# Side-chain swaps in a nanobody against the HicA toxin

The target was HicA, the toxin of a toxin-antitoxin system from Gammaproteobacteria. The modelled site was a mostly helical surface near its N terminus, where nonpolar side chains lay beside polar and charged ones.

Target sequence: MTKIIYTNVITAFKGAGTSMRCQEAKALLRKLDFELKDGRRGGHKVYTHPHIASFTSGSLNCDHGRNPEIKKPYIKKIIKVLEKYENELVKYLEKRNE

Starting nanobody (VHH) sequence: DVQLVESGGGLVQPGGSLRLSCAASGFTSRILFQGWFRQAPGKEREFIGSIFVSNGQRFYAVSEKGRFTISRDNSKNTLYLQMNSLRPEDTAVYYCAADEADDSYGLLDYWGQGTLVTVSS

Predicted complex (target, then binder):
């Protein structure tokens, strides 16, 4: 089960085109128990994981248009974080389900 | 009240085809993922595949080898599983499951009751 949710989430990010709605990116990260917090600027967001000690934080920016989106450079950064911490995320999620 | 209702199960001969349906109702926020699982007698529940509802992107378990296809009719809030070239080992109860975008951190929080598929000559 836990590998399946990791795979669904990373596949959703990889399947995004040039942008993704910020609300969707937030929902996807929350499925892996990332926490998102507002930064000092209105569109700036910081994501952390309270249970992955080796990961400090990542950032993204939601634009201020009618439908706030994150752009491809931030989507690629999220994908790289998910790939780098795959084993830790899957192991954490298995333990959460116990 | 949130409901997922599977239908379309039944008895089919080896080599045959079936299409399963899963009607979703009562969701107050958007569905993020919807997927199919199955459980054969005495076996653990097995993932078949899922769909990211926002853009229709699909993911399948490798064991399916292309015999099963997932689709969704968004206007009817209904997920489908097309099963071709059925074999006796596909005999199982088939379950639909879903996540909401605004729900808790749970994985596939909602489940249907299941529909029985029996593949036998």
């Amino acid at each position: 089960m836990t590998k399946i949710i990791y795979t669904n989430v990373i596949t959703a990010f990889k399947g995004a085109g040039t942008s993704m709605r910020c609300q969707e990116a937030k929902a996807l990260l929350r499925k892996l128990d990332f926490e998102l917090k507002d930064g000092r600027r209105g569109g700036h967001k910081v994501y952390t994981h309270p249970h992955i000690a080796s990961f400090t934080s990542g950032s993204l920016n939601c634009d201020h248009g009618r439908n706030p989106e994150i752009k491809k450079p931030y989507i690629k950064k999220i994908i790289k974080v998910l790939e780098k911490y795959e084993n830790e995320l899957v192991k954490y999620l298995e333990k959460r389900n116990e | 009240d949130v409901q997922l209702v599977e239908s379309g199960g039944g008895l089919v001969q080896p080599g045959g085809s079936l299409r399963l349906s899963c009607a979703a109702s009562g969701f107050t926020s958007r569905i993020l993922f919807q997927g199919w699982f199955r459980q054969a007698p005495g076996k653990e529940r097995e993932f078949i595949g899922s769909i990211f509802v926002s853009n229709g992107q699909r993911f399948y378990a490798v064991s399916e080898k292309g015999r099963f296809t997932i689709s969704r009719d968004n206007s009817k809030n209904t997920l489908y599983l097309q099963m071709n070239s059925l074999r006796p080992e596909d005999t199982a109860v088939y379950y639909c499951a879903a996540d909401e975008a605004d729900d808790s951190y749970g994985l596939l929080d909602y489940w249907g009751q299941g529909t029985l598929v029996t593949v036998s000559s």

All structures and binding outcomes described here were predicted by computation, and none was measured in an experiment. Residues are numbered sequentially along each chain, not by an antibody scheme. Each variant carried one swap in the binder and was compared with the parent, the best design up to that point.

## G106A

G106, in the binder's CDR3, made a backbone hydrogen bond to target K31. Predicted binding was essentially unchanged with alanine, and the parent was kept. A106 only grazed target K31 and R96, and binder L107 lost its packing on target M1. The hydrogen bond disappeared too, suggesting that it was dispensable.

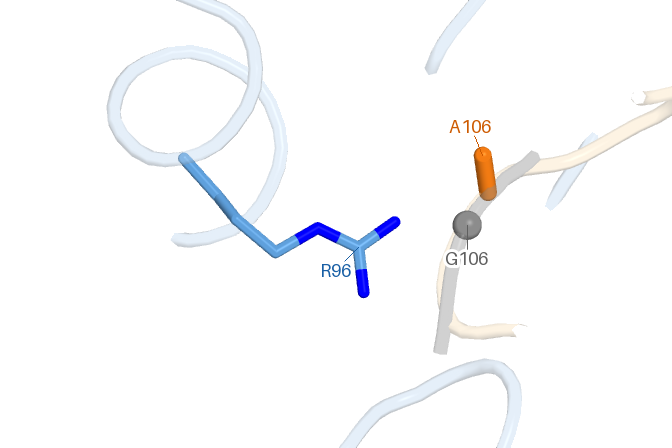
G106A near target R96, with the old side chain in gray, the new one in orange and the target in blue. In every panel, a dashed line is a polar contact in that particular model; the discussion ignores those that don't recur across predictions.

## S54N

In CDR2, S54 lay in marginal contact with target E24. The swap to asparagine was strongly disfavored by the calculation and was dropped. No reliable pose emerged, so the cause was uncertain, although the larger amide may not have fitted where a small hydroxyl did.

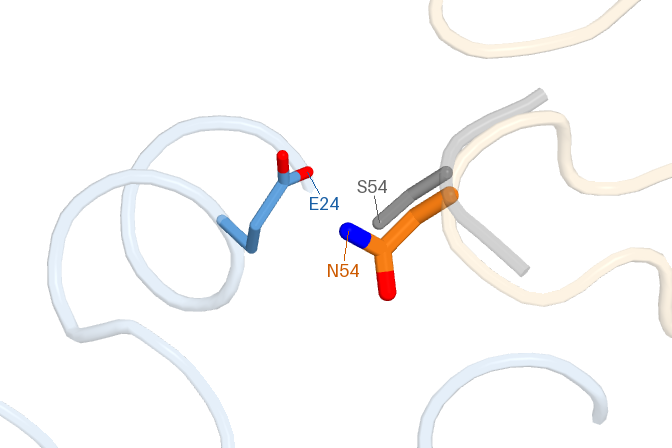
S54N beside target E24.

## D102V

D102 in CDR3 had no consistent contact with the target. Valine left predicted affinity about the same and was not adopted. It brushed target Q23, while binder Q57 gained packing on target G15. Binder L32 and D99 stopped packing on target K31, as did binder Y105 on target D33. The charge at position 102 appeared to matter little.

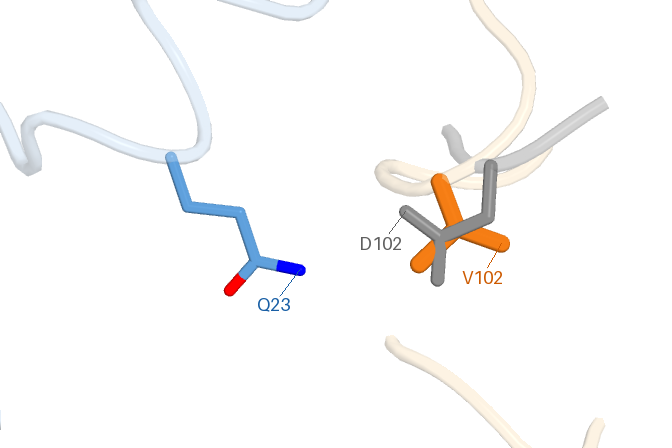
D102V with target Q23.

## L107F

L107 in CDR3 rested against target M1 and I5. With phenylalanine, predicted binding was stronger, and this variant became the parent. The ring packed against target I4, I5 and N8, giving up M1. A larger, flat hydrophobic side chain probably covered this nonpolar stretch of helix more fully than leucine had.

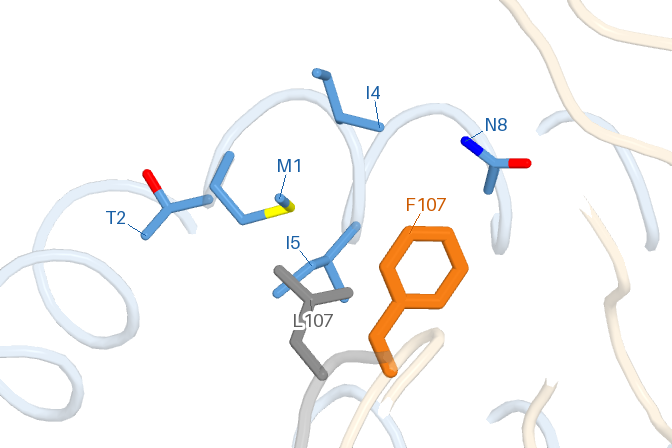
L107F among target M1, T2, I4, I5 and N8.

## N55P

N55 in CDR2 formed a hydrogen bond to the backbone of target G15. Predicted affinity decreased sharply with proline, so asparagine stayed. The complex could not be modelled with confidence. Proline cannot donate a hydrogen bond and also restricts the backbone, and either property could have unsettled the loop.

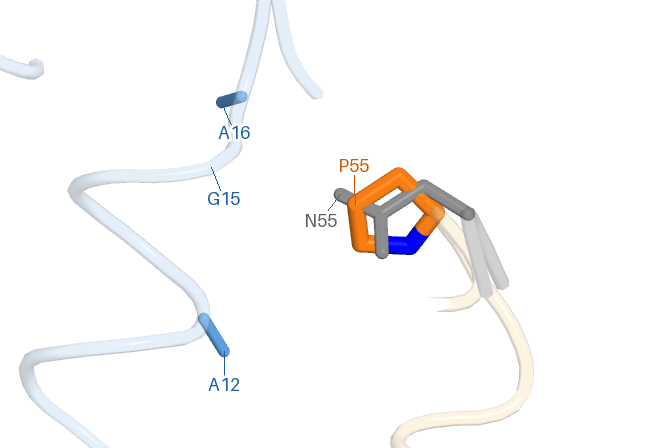
N55P laid onto the parent's pose, with target A12, G15 and A16.

## D99Q

D99 in CDR3 formed a salt bridge with target K31. Swapping it for glutamine greatly reduced predicted binding, and the variant was set aside. It gave no dependable pose. Glutamine is longer than aspartate and neutral, so loss of the charge pairing with the lysine was a likely cause.

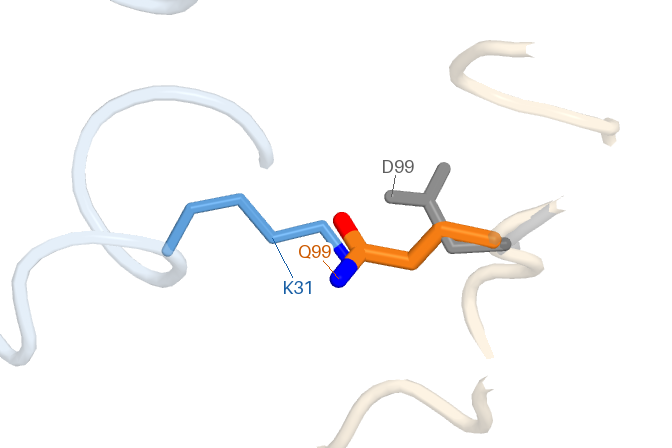
D99Q superimposed on the parent's pose, with target K31.

## L32S

L32 in CDR1 packed against target A27 and K31. The serine variant had much weaker predicted binding and was not carried forward. Its placement on the target was uncertain. A small polar side chain presumably could not replace leucine against the alanine methyl group and the hydrocarbon stem of the lysine.

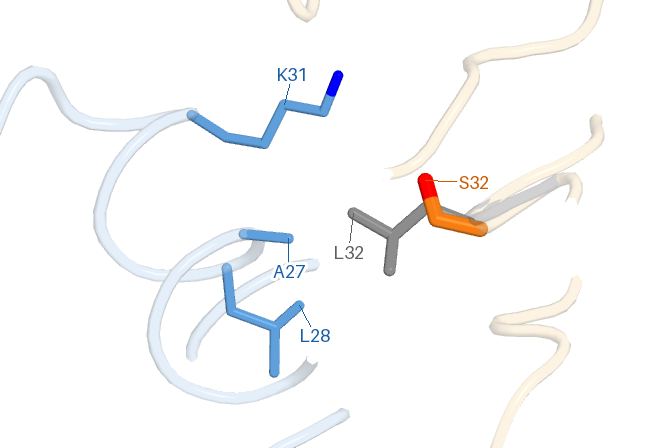
L32S placed on the parent's pose, with target A27, L28 and K31.

## S104Y

S104 in CDR3 made only glancing contact with target R30 and D33. The calculation neither favored nor disfavored tyrosine, and serine remained. Y104 packed on target R30, and the binder's own R30 gained a salt bridge with target E24. These added contacts did not translate into a better prediction.

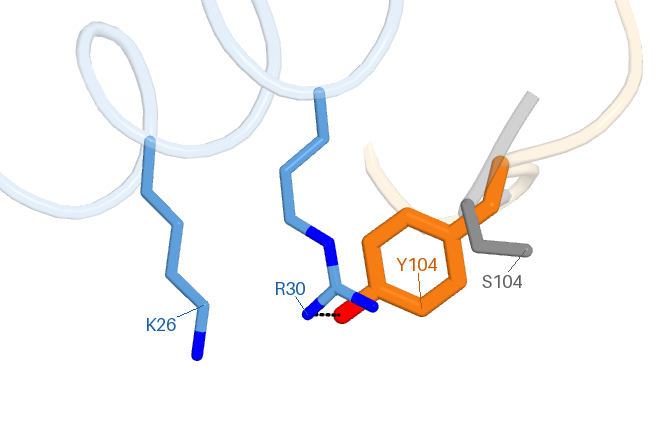
S104Y near target K26 and R30.

## Y105R

In the parent, Y105 of CDR3 lightly touched target R30, K31, D33 and R96. Predicted affinity increased with arginine, which joined L107F in the new parent. R105 was only loosely in contact with target R30, D33 and R96. Attraction to the aspartate was conceivable, but no salt bridge appeared, and the contacts did not explain the gain.

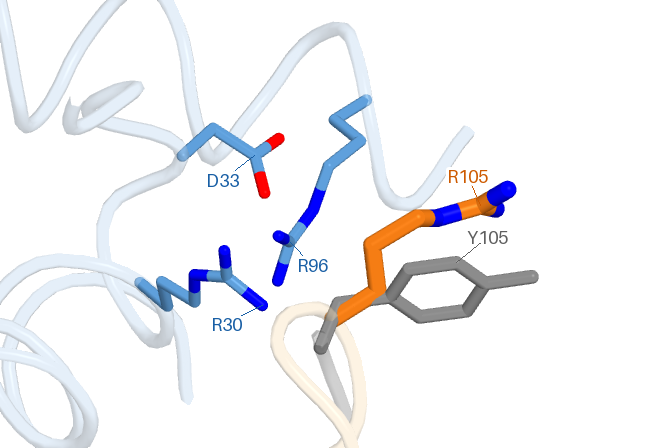
Y105R with target R30, D33 and R96.

## F52P

F52 in CDR2 lay against target A12 and L28. Proline was heavily disfavored by the calculation, and phenylalanine was retained. P52 still reached A12 but not L28, while binder Q57 and D99 lost their packing on target T11 and K31, respectively.

New contacts did not make up the difference: binder L32 met target L28, binder F33 met target V9, and binder R58 hydrogen-bonded to the backbone of target G15. The aromatic ring probably filled a hydrophobic space that proline could not, though proline may also have distorted CDR2.

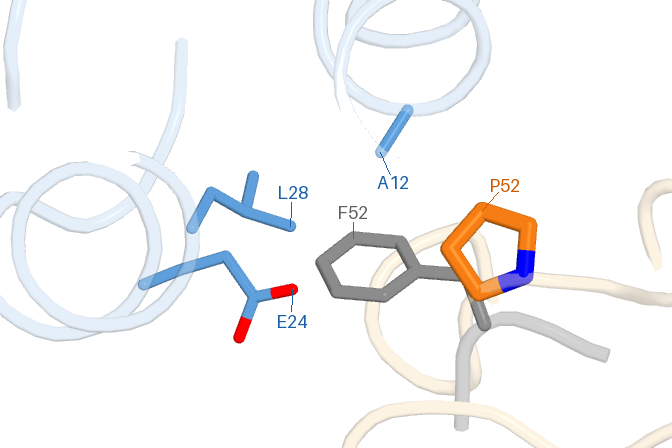
F52P with target A12, E24 and L28.

## A101W

A101 in CDR3 scarcely reached target A27. With tryptophan, predicted binding was about the same, and the parent stood. The indole packed on target Q23 and E24, and binder L32 and F52 gained packing on target L28 and E24, respectively. There was evidently room for a large side chain, but bulk alone brought no clear benefit.

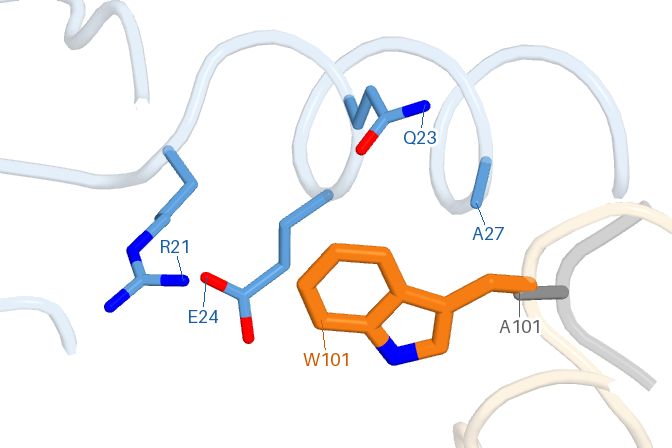
A101W with target R21, Q23, E24 and A27.

## R30S

The binder's R30, in CDR1, formed a salt bridge with target E24. Shortening it to serine made no appreciable difference to predicted affinity, and the swap was not kept. S30 had no stable contact with the target. This salt bridge seemed to contribute little, perhaps because water competes well for exposed charges.

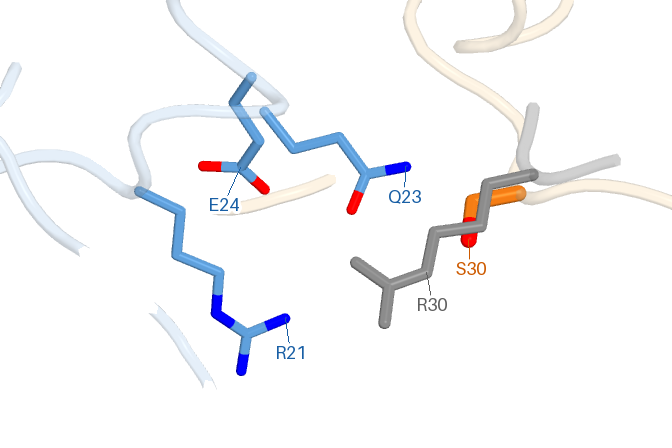
Binder R30S with target R21, Q23 and E24.

## S104Y with arginine at 105

Tyrosine was tried again at binder position 104, where serine now skimmed target R30 and K31. Predicted binding was again effectively unchanged, leaving the parent in place. Y104 packed on target R30 as before. Binder F52 gained packing on target E24 and binder D99 lost it on target K31, changes that may have offset each other.

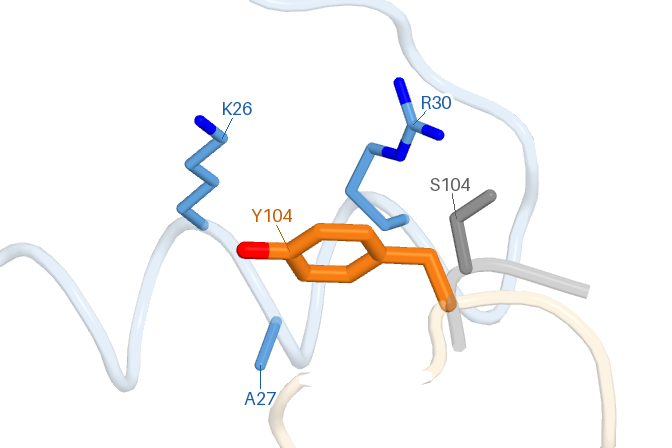
S104Y with target K26, A27 and R30.

## A101I

Binder A101, with its slight contact to target A27, was next swapped for isoleucine. Predicted binding improved, and the variant became the parent. I101 packed on target Q23 and E24, and binder F52 also gained packing on E24. Binder L32 no longer packed on target A27, while target K31 lost its packing with binder D99 and its hydrogen bond to the backbone of binder E100.

Tryptophan had reached the same target residues without a gain, so shape probably mattered. The compact, branched isoleucine may have fitted better against the methylene groups of the glutamine and glutamate, or steadied the loop.

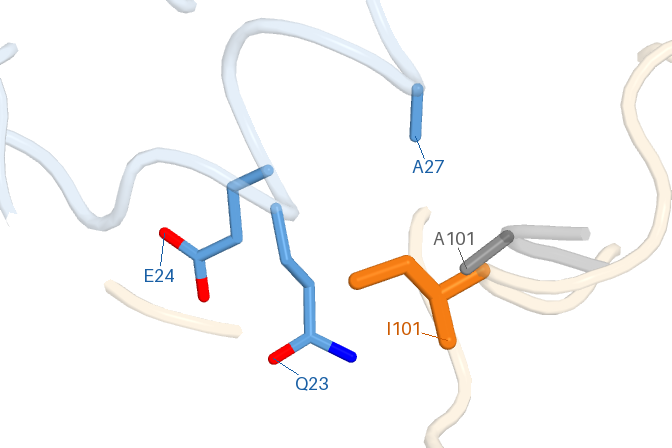
A101I with target Q23, E24 and A27.

## G106S

Binder G106 still made its backbone hydrogen bond to target K31. Predicted affinity held roughly level with serine, and glycine was kept. S106 had only a faint contact with K31, which also lost its bond to the backbone of binder D103. Binder Q57 stopped packing on target G15, while binder D102 gained a hydrogen bond to target Q23. As with alanine, the loop seemed able to accommodate a small side chain.

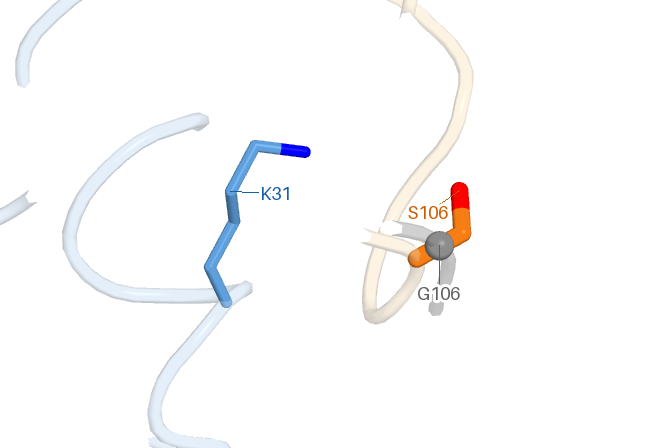
G106S beside target K31.

## S104G

In this parent, binder S104 both hydrogen-bonded to target R30 and packed against it. Glycine left predicted binding practically unchanged and was not taken forward. G104 merely brushed target A27, R30 and K31. Binder R105 gained packing on target D33, and binder D103 lost its backbone bond to target K31. Together with the tyrosine variants, this suggested that position 104 was permissive.

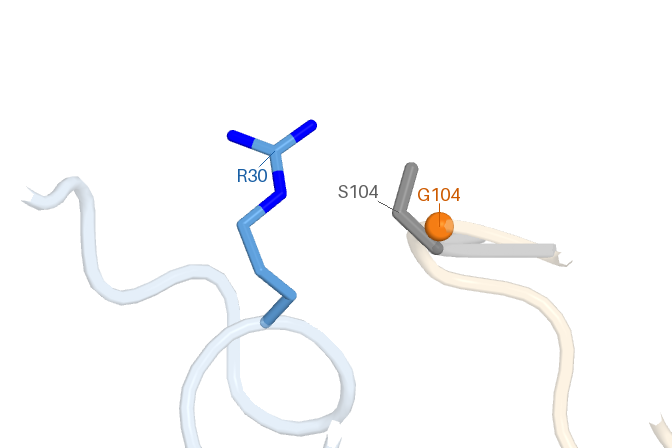
S104G beside target R30.

## I101N

Binder I101, packed against target Q23 and E24, was swapped for asparagine, which is similar in size but polar. Predicted binding was weaker, so isoleucine stayed. N101 kept only the packing on E24. Binder R30 lost packing on target E24, binder S104 lost it on target R30, and binder D103 lost its backbone bond to target K31.

Binder D103 instead formed a salt bridge with target K26, and binder L32 regained target A27, but binder R105 came close to the like-charged target R96. The result fitted a preference for a compact nonpolar side chain at 101, although these wider shifts may have contributed.

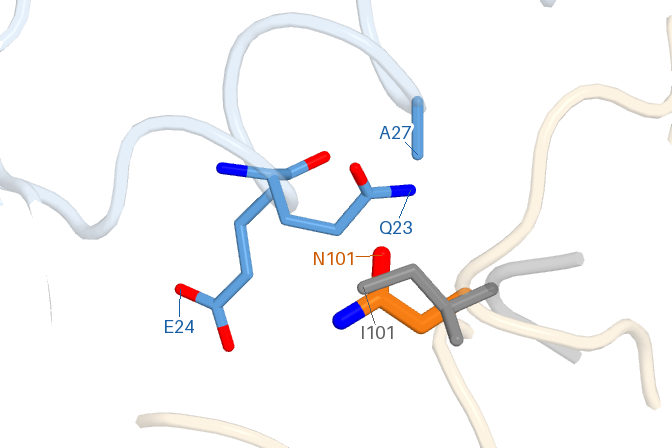
I101N with target Q23, E24 and A27.

## Q34M

Q34 in CDR1 made no lasting contact with the target. The calculation showed no real preference between glutamine and methionine, and the parent was retained. M34 did not engage the target either, as expected of a position outside the interface.

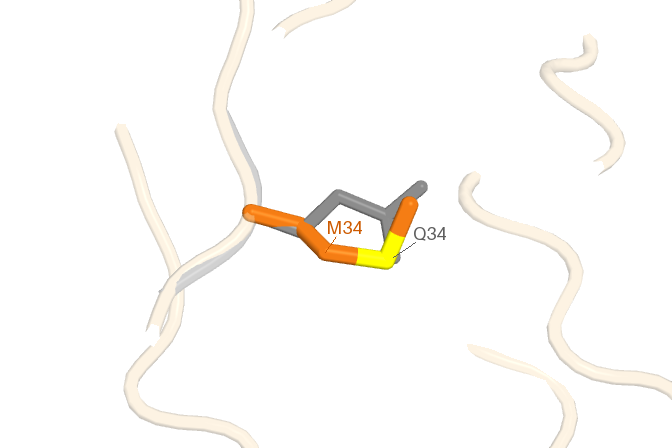
Q34M, with no target residue close enough to be drawn.

## L32E

By this stage, binder L32 touched target A27, L28 and K31 only lightly. Predicted affinity decreased steeply with glutamate, and the swap was rejected. No trustworthy pose was obtained. Although glutamate could in principle pair with K31, a charge beside A27 and L28 was probably costly. Serine had also fared poorly, suggesting that this position needed nonpolar character even when its direct contacts were slight.

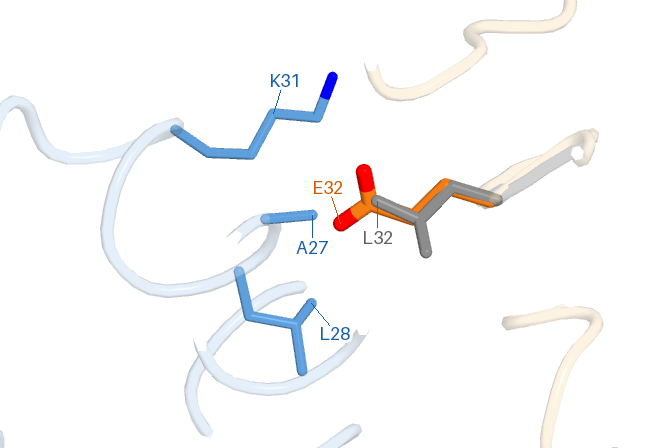
L32E overlaid on the parent's pose, with target A27, L28 and K31.

## The final design

The best design combined L107F, Y105R and A101I, all in CDR3. Its predicted binding was much stronger than that of the starting nanobody, and its interface was modelled with confidence.

Final sequence: DVQLVESGGGLVQPGGSLRLSCAASGFTSRILFQGWFRQAPGKEREFIGSIFVSNGQRFYAVSEKGRFTISRDNSKNTLYLQMNSLRPEDTAVYYCAADEIDDSRGFLDYWGQGTLVTVSS

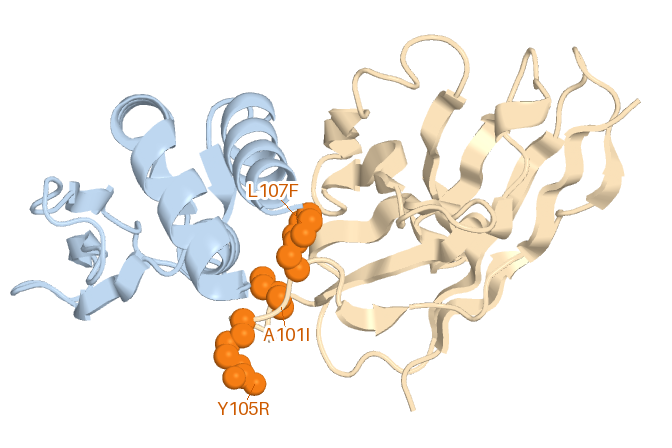
The final complex, with the target in pale blue, the binder in pale orange and the side chains that differ from the start as orange spheres.

## What the predictions favored against HicA

The predictions favored hydrophobic coverage of the target's helices. This meant phenylalanine at binder position 107 against target I4, I5 and N8, phenylalanine at 52 against target A12, E24 and L28, and isoleucine at 101 against target Q23 and E24. Binder F33, F37, F47 and F59 added packing, and binder S50 hydrogen-bonded to target N8, but these were never varied.

Among polar residues, the calculation favored keeping the acidic binder D99 opposite target K31, binder N55 bonded to the backbone of target G15, and the small binder S54, which hydrogen-bonded to target E24 in the final model. Arginine was preferred to tyrosine at binder position 105 for reasons that remained unclear.

The binder swaps to avoid were proline at 52 or 55, asparagine at 54 or 101, neutral glutamine at 99, and a polar or acidic replacement for L32. Binder positions 30, 34, 102, 104 and 106 tolerated the swaps tried without a predicted gain, even when individual contacts were made or broken.